Designing a minibinder against the flagellar export chaperone FliS

The starting design is a 90-residue minibinder of three helices, set against the flagellar export chaperone FliS from Tatumella. Its first two helices lie on a largely helical surface of the target, while the third stays out of the interface. Nothing here has been assayed: all structures and all effects on binding are a model's predictions.

Target sequence: MKSMTGANAYATISVESAVLSASQSQLTTLLFEGALNALAQARLYIDDGNIKGKGPALSRAMNIIENGLKGPLLEWREDPLAAQLISLYDYMVFRLLQASLHNDAAAVSEAERLLKDITSGWKQSLQLPSGQEGSL

Starting design: MIEQIRAAIAYLEERLDRLANSEDISEEEFEREFDFIGDLIDVVFDLLEEMEEDDDEDDEEYEEEREELLEAARRLARRYNALRRLRRRR

Co-folded model of the target and the binder:
């Protein structure tokens, strides 16, 4: 399985900026986990037929993806790796809108899988000081 | 977990301050930013609740830091709700 190019973009941007504060790294990790938690909740609500819970859970996930994860990349959109991540986040939001309209748990699962891949790449980059591509 | 929550609270405090002092922001943009801040405050409280449920409560330093963060999160939530009251009439 190939690594997601988008996950590597976060790591590359962090290195190129020369300084990523520990607090910024911790915030980004929390945003990933918060979005993943909201997606898992939405998937369970759709599977249970819980329409009242589905909307808010999907809205939270999309909000964190757009404002928390995509937003900071917009000032870096000239960077090809950041542009790829922006496109992936836009795709995820599109799939989540489809999930909301059609109660499509598979669309939520697809967004969840993509976000998990990006999250794994991000967490790996926090552990590798020189960007060595060890096994994932 | 403690450091992630601390970073999130500081970020949300700063972002809420900027939103409260914004003069040129559209009503639509204000509501989008305000909703985002609220969603993250909810995440912070969910994580603090999960920390309480962990069996690692024997660590006095961990428990003290959790209570400190909870108090900070409550202050943040009070500021958030105060801003909601000032702006919901617009």
């Amino acid at each position: 399985m190939k690594s997601m190019t988008g996950a590597n973009a976060y790591a590359t941007i962090s290195v190129e900026s020369a300084v990523l504060s520990a607090s910024q790294s911790q915030l980004t990790t929390l945003l990933f986990e918060g979005a993943l938690n909201a997606l898992a909740q939405a998937r369970l609500y759709i599977d249970d037929g819980n329409i009242k819970g589905k909307g808010p859970a999907l809205s939270r996930a999309m909000n964190i993806i757009e404002n928390g994860l995509k937003g900071p990349l917009l000032e870096w959109r000239e960077d090809p790796l950041a542009a790829q991540l922006i496109s992936l986040y836009d795709y995820m939001v599109f799939r989540l809108l489809q999930a909301s309209l059609h109660n499509d748990a598979a669309a939520v699962s697809e967004a969840e899988r993509l976000l998990k891949d990006i999250t794994s790449g991000w967490k790996q980059s926090l552990q590798l000081p020189s960007g060595q591509e060890g096994s994932l | 977990m403690i450091e992630q929550i601390r970073a999130a609270i500081a970020y949300l405090e700063e972002r809420l301050d900027r939103l409260a002092n914004s003069e040129d922001i559209s009503e639509e943009e204000f509501e989008r930013e305000f909703d985002f801040i609220g969603d993250l405050i909810d995440v912070v409280f969910d994580l603090l609740e999960e920390m309480e449920e962990d069996d690692d409560e024997d660590d006095e330093e961990y428990e003290e830091e959790r209570e400190e963060l909870l108090e900070a999160a409550r202050r943040l939530a009070r500021r958030y709700n105060a801003l909601r009251r000032l702006r919901r009439r617009r």

On the binder's first helix, Glu3, Gln4, Ala7, Ala8 and Tyr11 cover the target from Ser23 to Leu30. On the second, Leu40, Val43 and Leu47 meet a nonpolar patch formed by the target's Leu30, Leu31, Gly34 and Ile64, and Phe36 rests against the target's Asn63, Asn67 and Gly68. The binder's Asp42 and Asp46 form salt bridges with the target's Arg60, while Asp39 lies against that arginine and hydrogen-bonds to the target's Asn63. Each mutant is built from the best design so far and compared with it.

The predicted binding call for E3I, F36E and V43S is a loss. The mutant cannot be placed reliably, so only the old contacts can guide us. Ile3 replaces a contact with the target's Gln26, Glu36 puts a charge where a ring lay, and Ser43 offers a hydroxyl to the target's Leu30. The latter two plausibly weaken nonpolar packing.

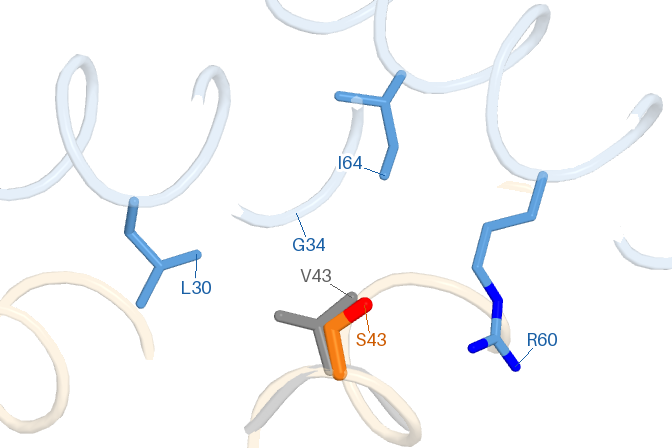
V43S overlaid on the earlier pose near the target's Leu30, Gly34 and Ile64, with the old side chain gray, the new one orange and target residues blue. These views use one predicted model apiece and draw its polar contacts as dashes; a bond that most other predictions lack is treated as absent in the text.

The R32H and F36T replacements sharply reduce predicted affinity, and the binding mode becomes uncertain. The binder's Arg32 only grazed the target's Asn67, so the likelier cause is position 36, where threonine cannot cover as much surface as phenylalanine.

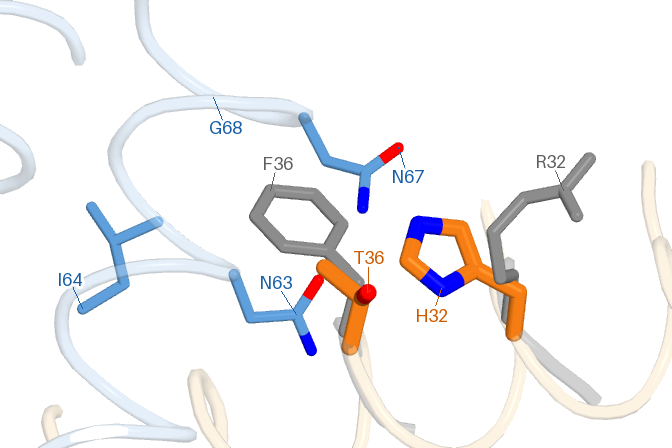
F36T and R32H overlaid on the earlier pose beside the target's Asn63, Asn67 and Gly68.

The E3N, Y11G and L40H mutant is expected to bind far worse, again without a dependable placement. Glycine removes the ring that met the target's Leu27, histidine brings polarity to its Leu31 and Ile64, and asparagine shortens the side chain facing its Gln26. Any of these could contribute.

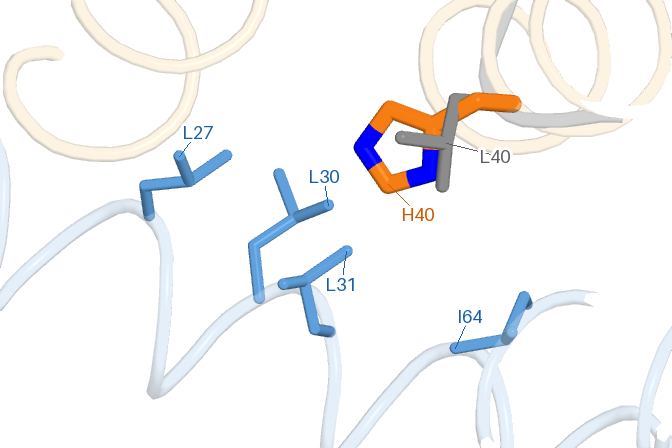
L40H overlaid on the earlier pose among the target's Leu27, Leu30, Leu31 and Ile64.

For L12I, F36Y and D39A, the computed call is a gain, and this becomes the best design so far. The binder shifts. Tyr36 now lies against the target's Leu31, Gly68 and Pro72, and Ala39 settles against its Asn67, giving up the aspartate's contacts with Arg60 and Asn63. The binder's Arg32 reaches the target's Gly71 and forms a salt bridge with Glu75, while Ala8 and Leu40 lose some packing. Ile12 makes no lasting contact. Tyrosine and a small neighbor seem to suit the new position, though their contributions cannot be separated.

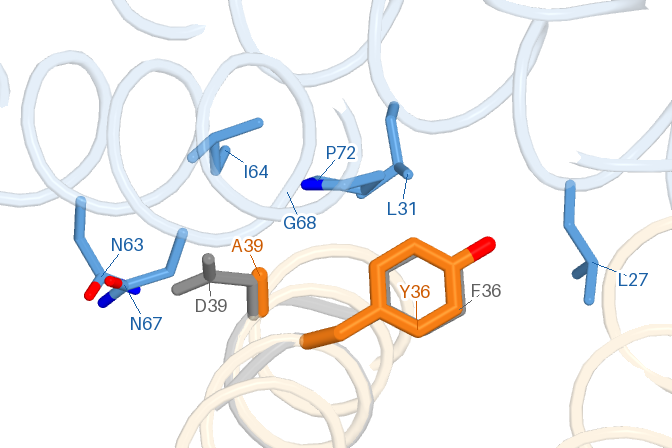
F36Y and D39A, with the old binder overlaid on the new pose, near the target's Leu31, Asn67, Gly68 and Pro72.

Introducing R32K and Y36L greatly reduces predicted affinity and leaves the pose unresolved. Lysine keeps the charge that paired with the target's Glu75, but has less reach than arginine. Leucine stays hydrophobic but lacks a flat ring to lay across the target's Gly68 and Pro72. Shape may matter as much as chemical class here.

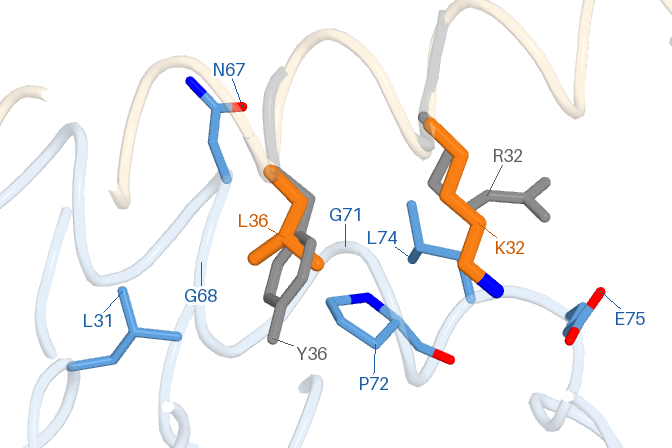
Y36L and R32K overlaid on the earlier pose near the target's Leu31, Gly68, Pro72 and Glu75.

With Y36D and D42W, the model expects much weaker binding and finds no convincing arrangement. Aspartate would put a charge beside the target's Leu31 and Pro72, and bulky tryptophan replaces the binder's Asp42, which was hydrogen-bonded to the target's Asn63. Both look like poor chemical matches.

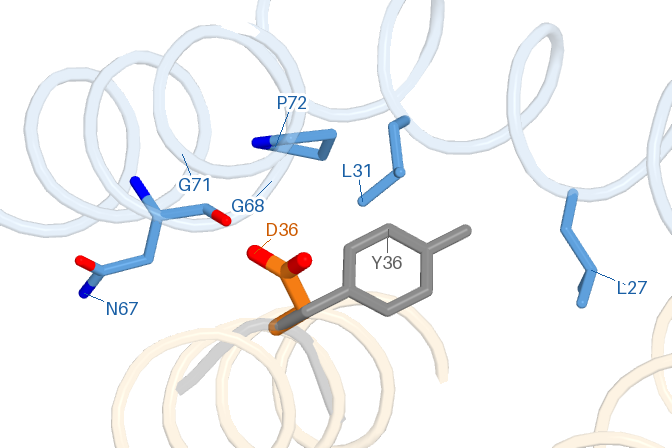
Y36D overlaid on the earlier pose beside the target's Leu31, Gly68 and Pro72.

The predicted call for D35G, G38S and R89A is a gain, and all three are carried forward. Ser38 hydrogen-bonds to the target's Asn63, including through the backbone, where glycine made no stable contact. Gly35 keeps only a faint touch on the target's Asn67, and the binder's Val43 gains contact with the target's Leu31. Ala89 is outside the interface. The new hydrogen bonding is an attractive explanation, perhaps helped by less bulk at position 35.

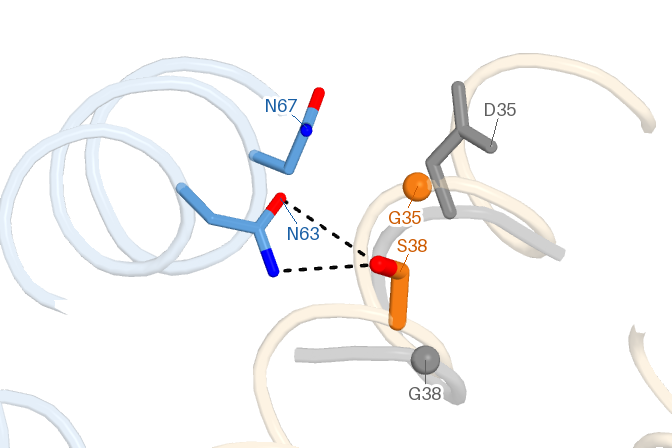
D35G and G38S beside the target's Asn63 and Asn67.

The Q4Y, R32K and L47K replacements strongly reduce modelled affinity. Tyr4 loses the glutamine's contact with the target's Leu30, and the binder's Ser38 loses its backbone hydrogen bond to the target's Asn63. Yet Lys32 keeps the arginine's partners, and Lys47 stays against the target's Leu30 while adding a salt bridge to Glu33. An extra salt bridge does not guarantee a better design.

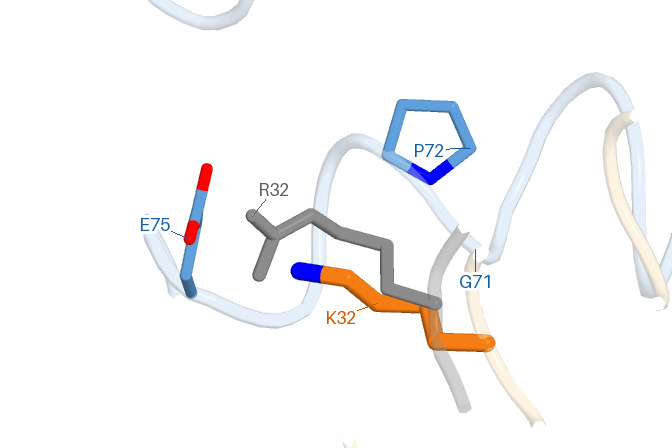
R32K near the target's Gly71, Pro72 and Glu75.

The Q4L, G35D and Y36F mutant is predicted to bind far worse, with no trustworthy pose. Leucine alters the contact with the target's Leu30, aspartate returns bulk and charge beside its Asn67, and phenylalanine removes the tyrosine hydroxyl. A ring alone may be insufficient at position 36, but the other replacements cloud that inference.

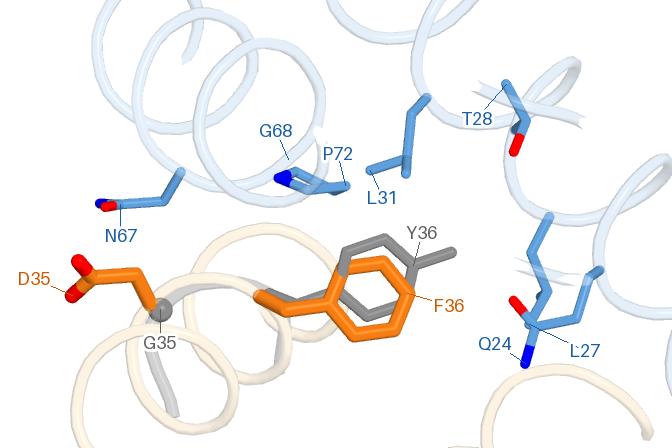
Y36F and G35D overlaid on the earlier pose near the target's Leu31, Asn67, Gly68 and Pro72.

For G35Y, S38H and D42T, the computed verdict is a loss. Tyr35 gains contact with the target's Asn67 and Thr42 leans on its Arg60, but neither His38 nor Thr42 preserves hydrogen bonding to the target's Asn63. The added packing apparently fails to make up for this.

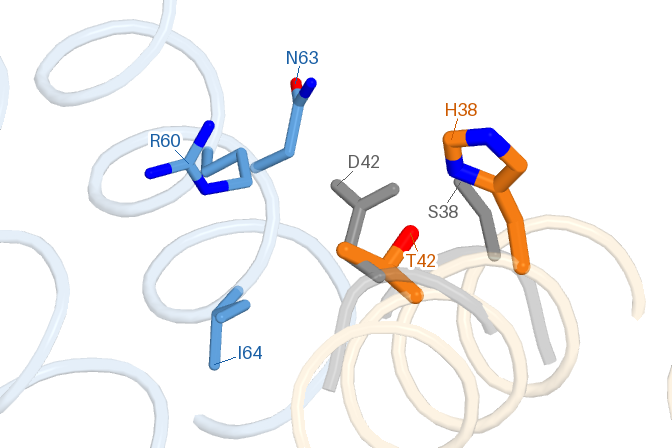
D42T and S38H near the target's Arg60, Asn63 and Ile64.

Together, G35A, Y36F and A39D markedly reduce predicted affinity. The binder shifts toward its starting contacts: Phe36 returns to the target's Asn63, Asn67 and Gly68, and Asp39 and Asp42 form salt bridges with its Arg60. Ala35 merely brushes the target's Asn63. Meanwhile the binder's Arg32 leaves the target's Gly71, and Tyr11 loses a hydrogen bond to the target's Gln24. This reversal supports the idea that positions 36 and 39 together decide how the binder sits.

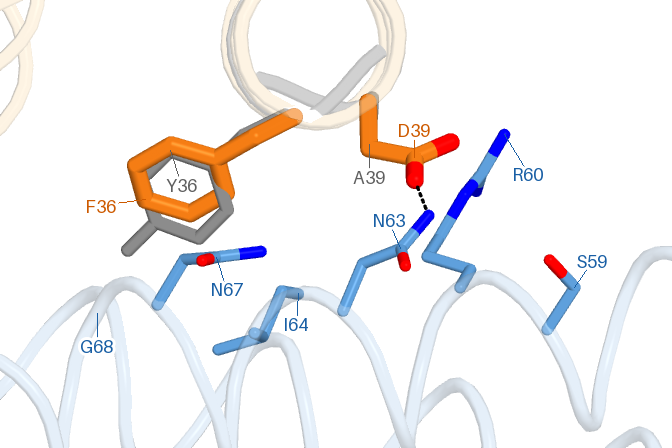
Y36F and A39D, with the old binder overlaid on the new pose, near the target's Arg60, Asn63, Asn67 and Gly68.

The mutant carrying Q4M, A39T and D46E is expected to bind much less well, and its placement is doubtful. Branched threonine may crowd the target's Asn67, where alanine fitted. Glutamate also lengthens a side chain paired with the target's Arg60, and methionine changes the contact with its Leu30, so the cause remains open.

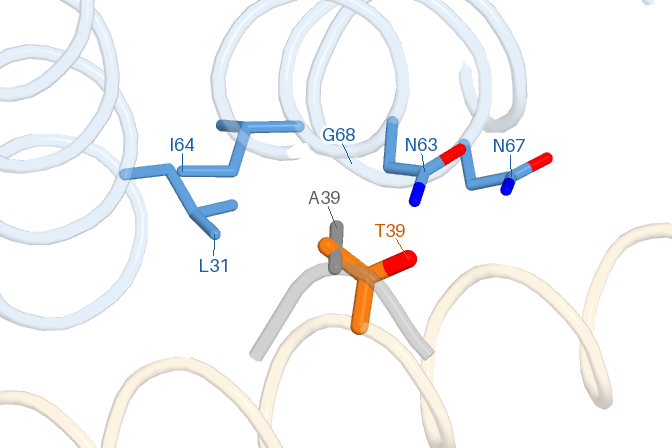
A39T near the target's Asn63, Ile64, Asn67 and Gly68.

The modelled call for A8H, L40H and E50I is a loss. His8 makes fuller contact with the target's Leu27 and Leu30, His40 keeps the leucine's partners, Leu27 and Leu31, and Ile50 gives up a light touch on the target's Asn37. The binder's Gln4 and Tyr11 lose packing. Polar rings are probably a poor match for these leucines even when they fit.

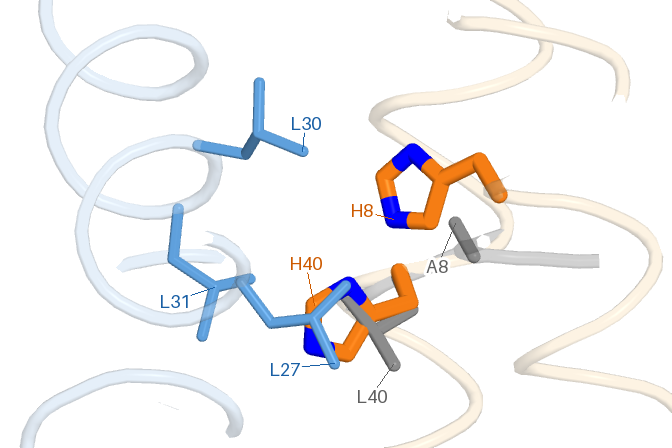
L40H and A8H against the target's Leu27, Leu30 and Leu31.

The E50Q and A77L replacements enhance predicted affinity and join the best design so far. Gln50 just skims the target's Asn37, as glutamate did, and Leu77 has no stable target contact. The binder's Asp42 gains contact with the target's Ile64, but the contacts do little to explain the improvement.

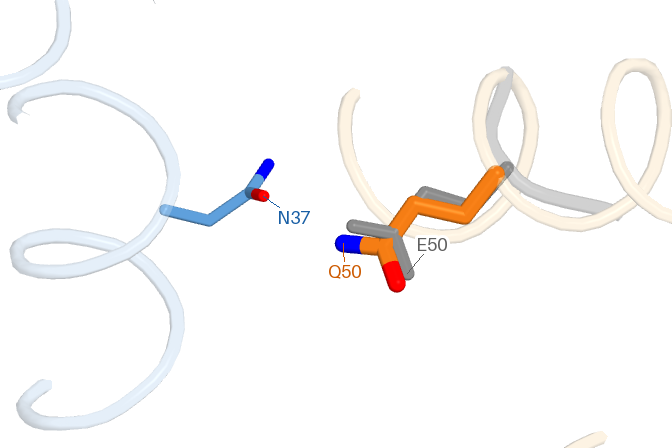
E50Q beside the target's Asn37.

With Q4F, R32N and Y36L, binding is predicted to be far worse, and no clear pose emerges. Phenylalanine adds bulk beside the target's Leu30, asparagine cannot form a salt bridge with its Glu75, and leucine again removes the ring from its Gly68 and Pro72. Disturbing the neighboring contacts of positions 32 and 36 seems especially costly.

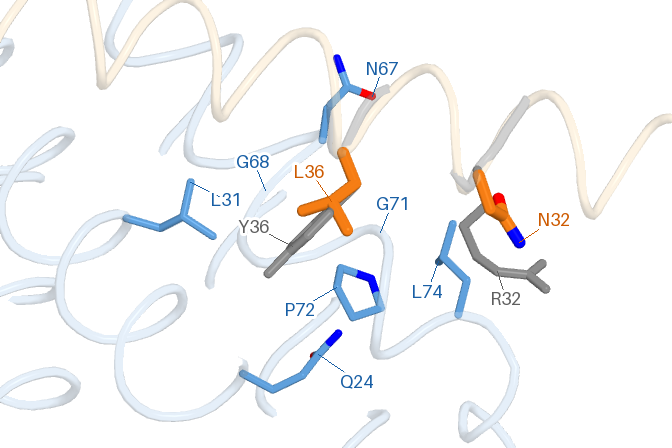
Y36L and R32N overlaid on the earlier pose near the target's Leu31, Gly68, Gly71 and Pro72.

For R32K, S38D and L40I, the computed call is a large loss. Each keeps only part of its predecessor's role on the target. Lys32 holds Glu75 but leaves Gly71, Asp38 hydrogen-bonds to Asn63 without the backbone bond, and Ile40 touches Leu27 but loses Leu31. The binder's Val43 gains the target's Gly34, while Asp42 loses the target's Ile64. Modest sacrifices may add up.

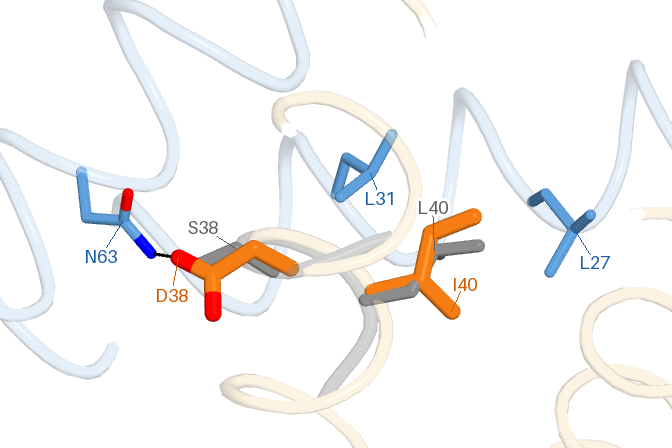
L40I and S38D near the target's Leu27, Leu31 and Asn63.

The A7G and R15Q replacements enhance modelled affinity, and both are kept. Gly7 drops alanine's marginal contact with the target's Gln26, and the binder's position 15 has no lasting target contact before or after. The contacts leave this gain unexplained.

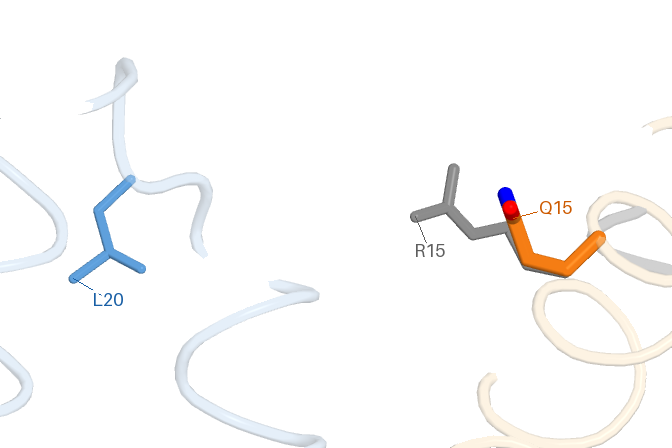
R15Q near the target's Leu20.

The Q4E, F34M and D54I mutant is expected to bind about the same and is not adopted. Glu4, similar in shape to glutamine, still rests on the target's Leu30, while the binder's positions 34 and 54 stay clear of the target.

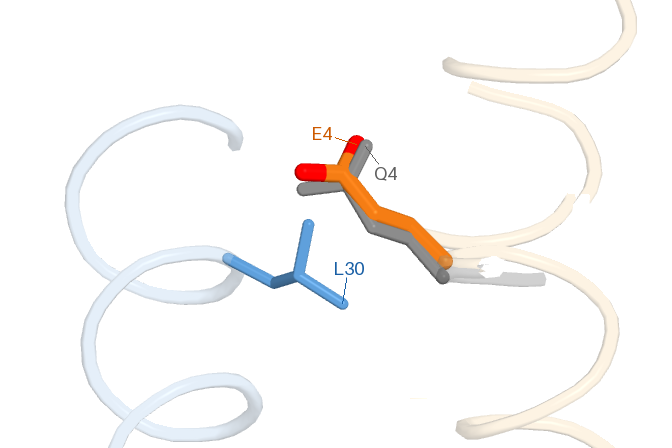
Q4E beside the target's Leu30.

The predicted call for D54I and E71R is essentially no change, so the best design so far stands. Neither binder position engages the target, which plausibly explains why even a charge reversal matters little.

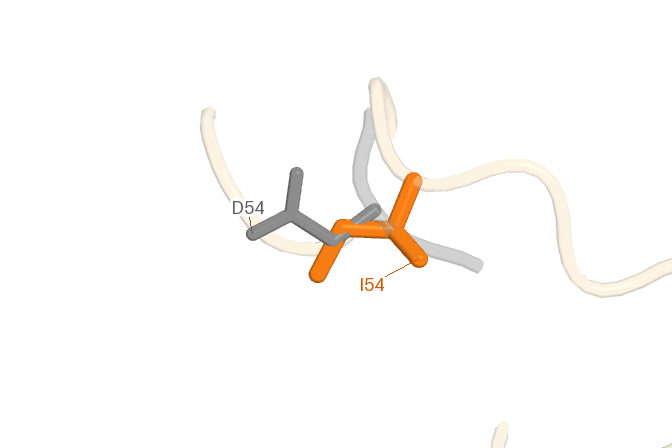
D54I, with no target residue close enough to be drawn.

The best design overall carries A7G, L12I, R15Q, D35G, F36Y, G38S, D39A, E50Q, A77L and R89A. It is predicted to bind far better than the starting design, with a confidently modelled interface.

Final design: MIEQIRGAIAYIEEQLDRLANSEDISEEEFEREFGYISALIDVVFDLLEQMEEDDDEDDEEYEEEREELLEAARRLLRRYNALRRLRRAR

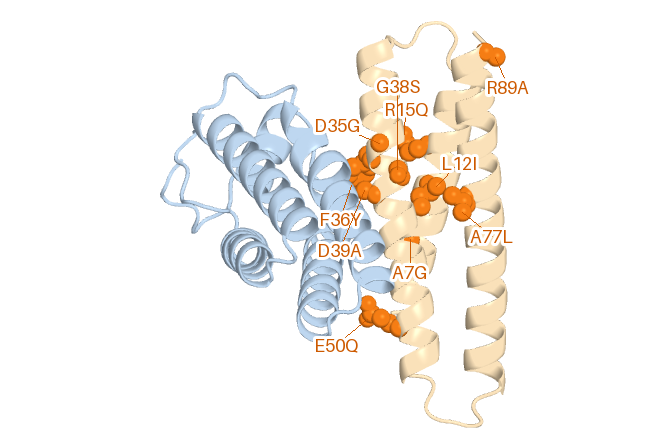
The final complex, with the target pale blue, the binder pale orange and side chains that differ from the start as orange spheres.

The predictions favor a binder whose second helix carries most of the interface, though every preference is inferred from grouped replacements. At one end, they favor Tyr36 against the target's Leu31, Gly68 and Pro72, and Arg32 reaching its Gly71 and Glu75. In the middle, they favor little bulk at binder positions 35 and 39, with Ala39 close to the target's Ile64 and Asn67, and short polar Ser38 and Asp42 hydrogen-bonding to its Asn63. The target's Leu27, Leu30 and Leu31 are best covered by nonpolar Leu40 and Val43, supported by Tyr11 and a glutamine or glutamate at position 4. The binder's Asp46 finishes the interface with a hydrogen bond to the target's Asn37.

The predictions argue against replacing the binder's Tyr36 or Arg32, even with close relatives, enlarging its Ala39, putting histidine against the target's leucines, or trading hydrogen bonds to the target's Asn63 for extra packing or a pose built around salt bridges to its Arg60.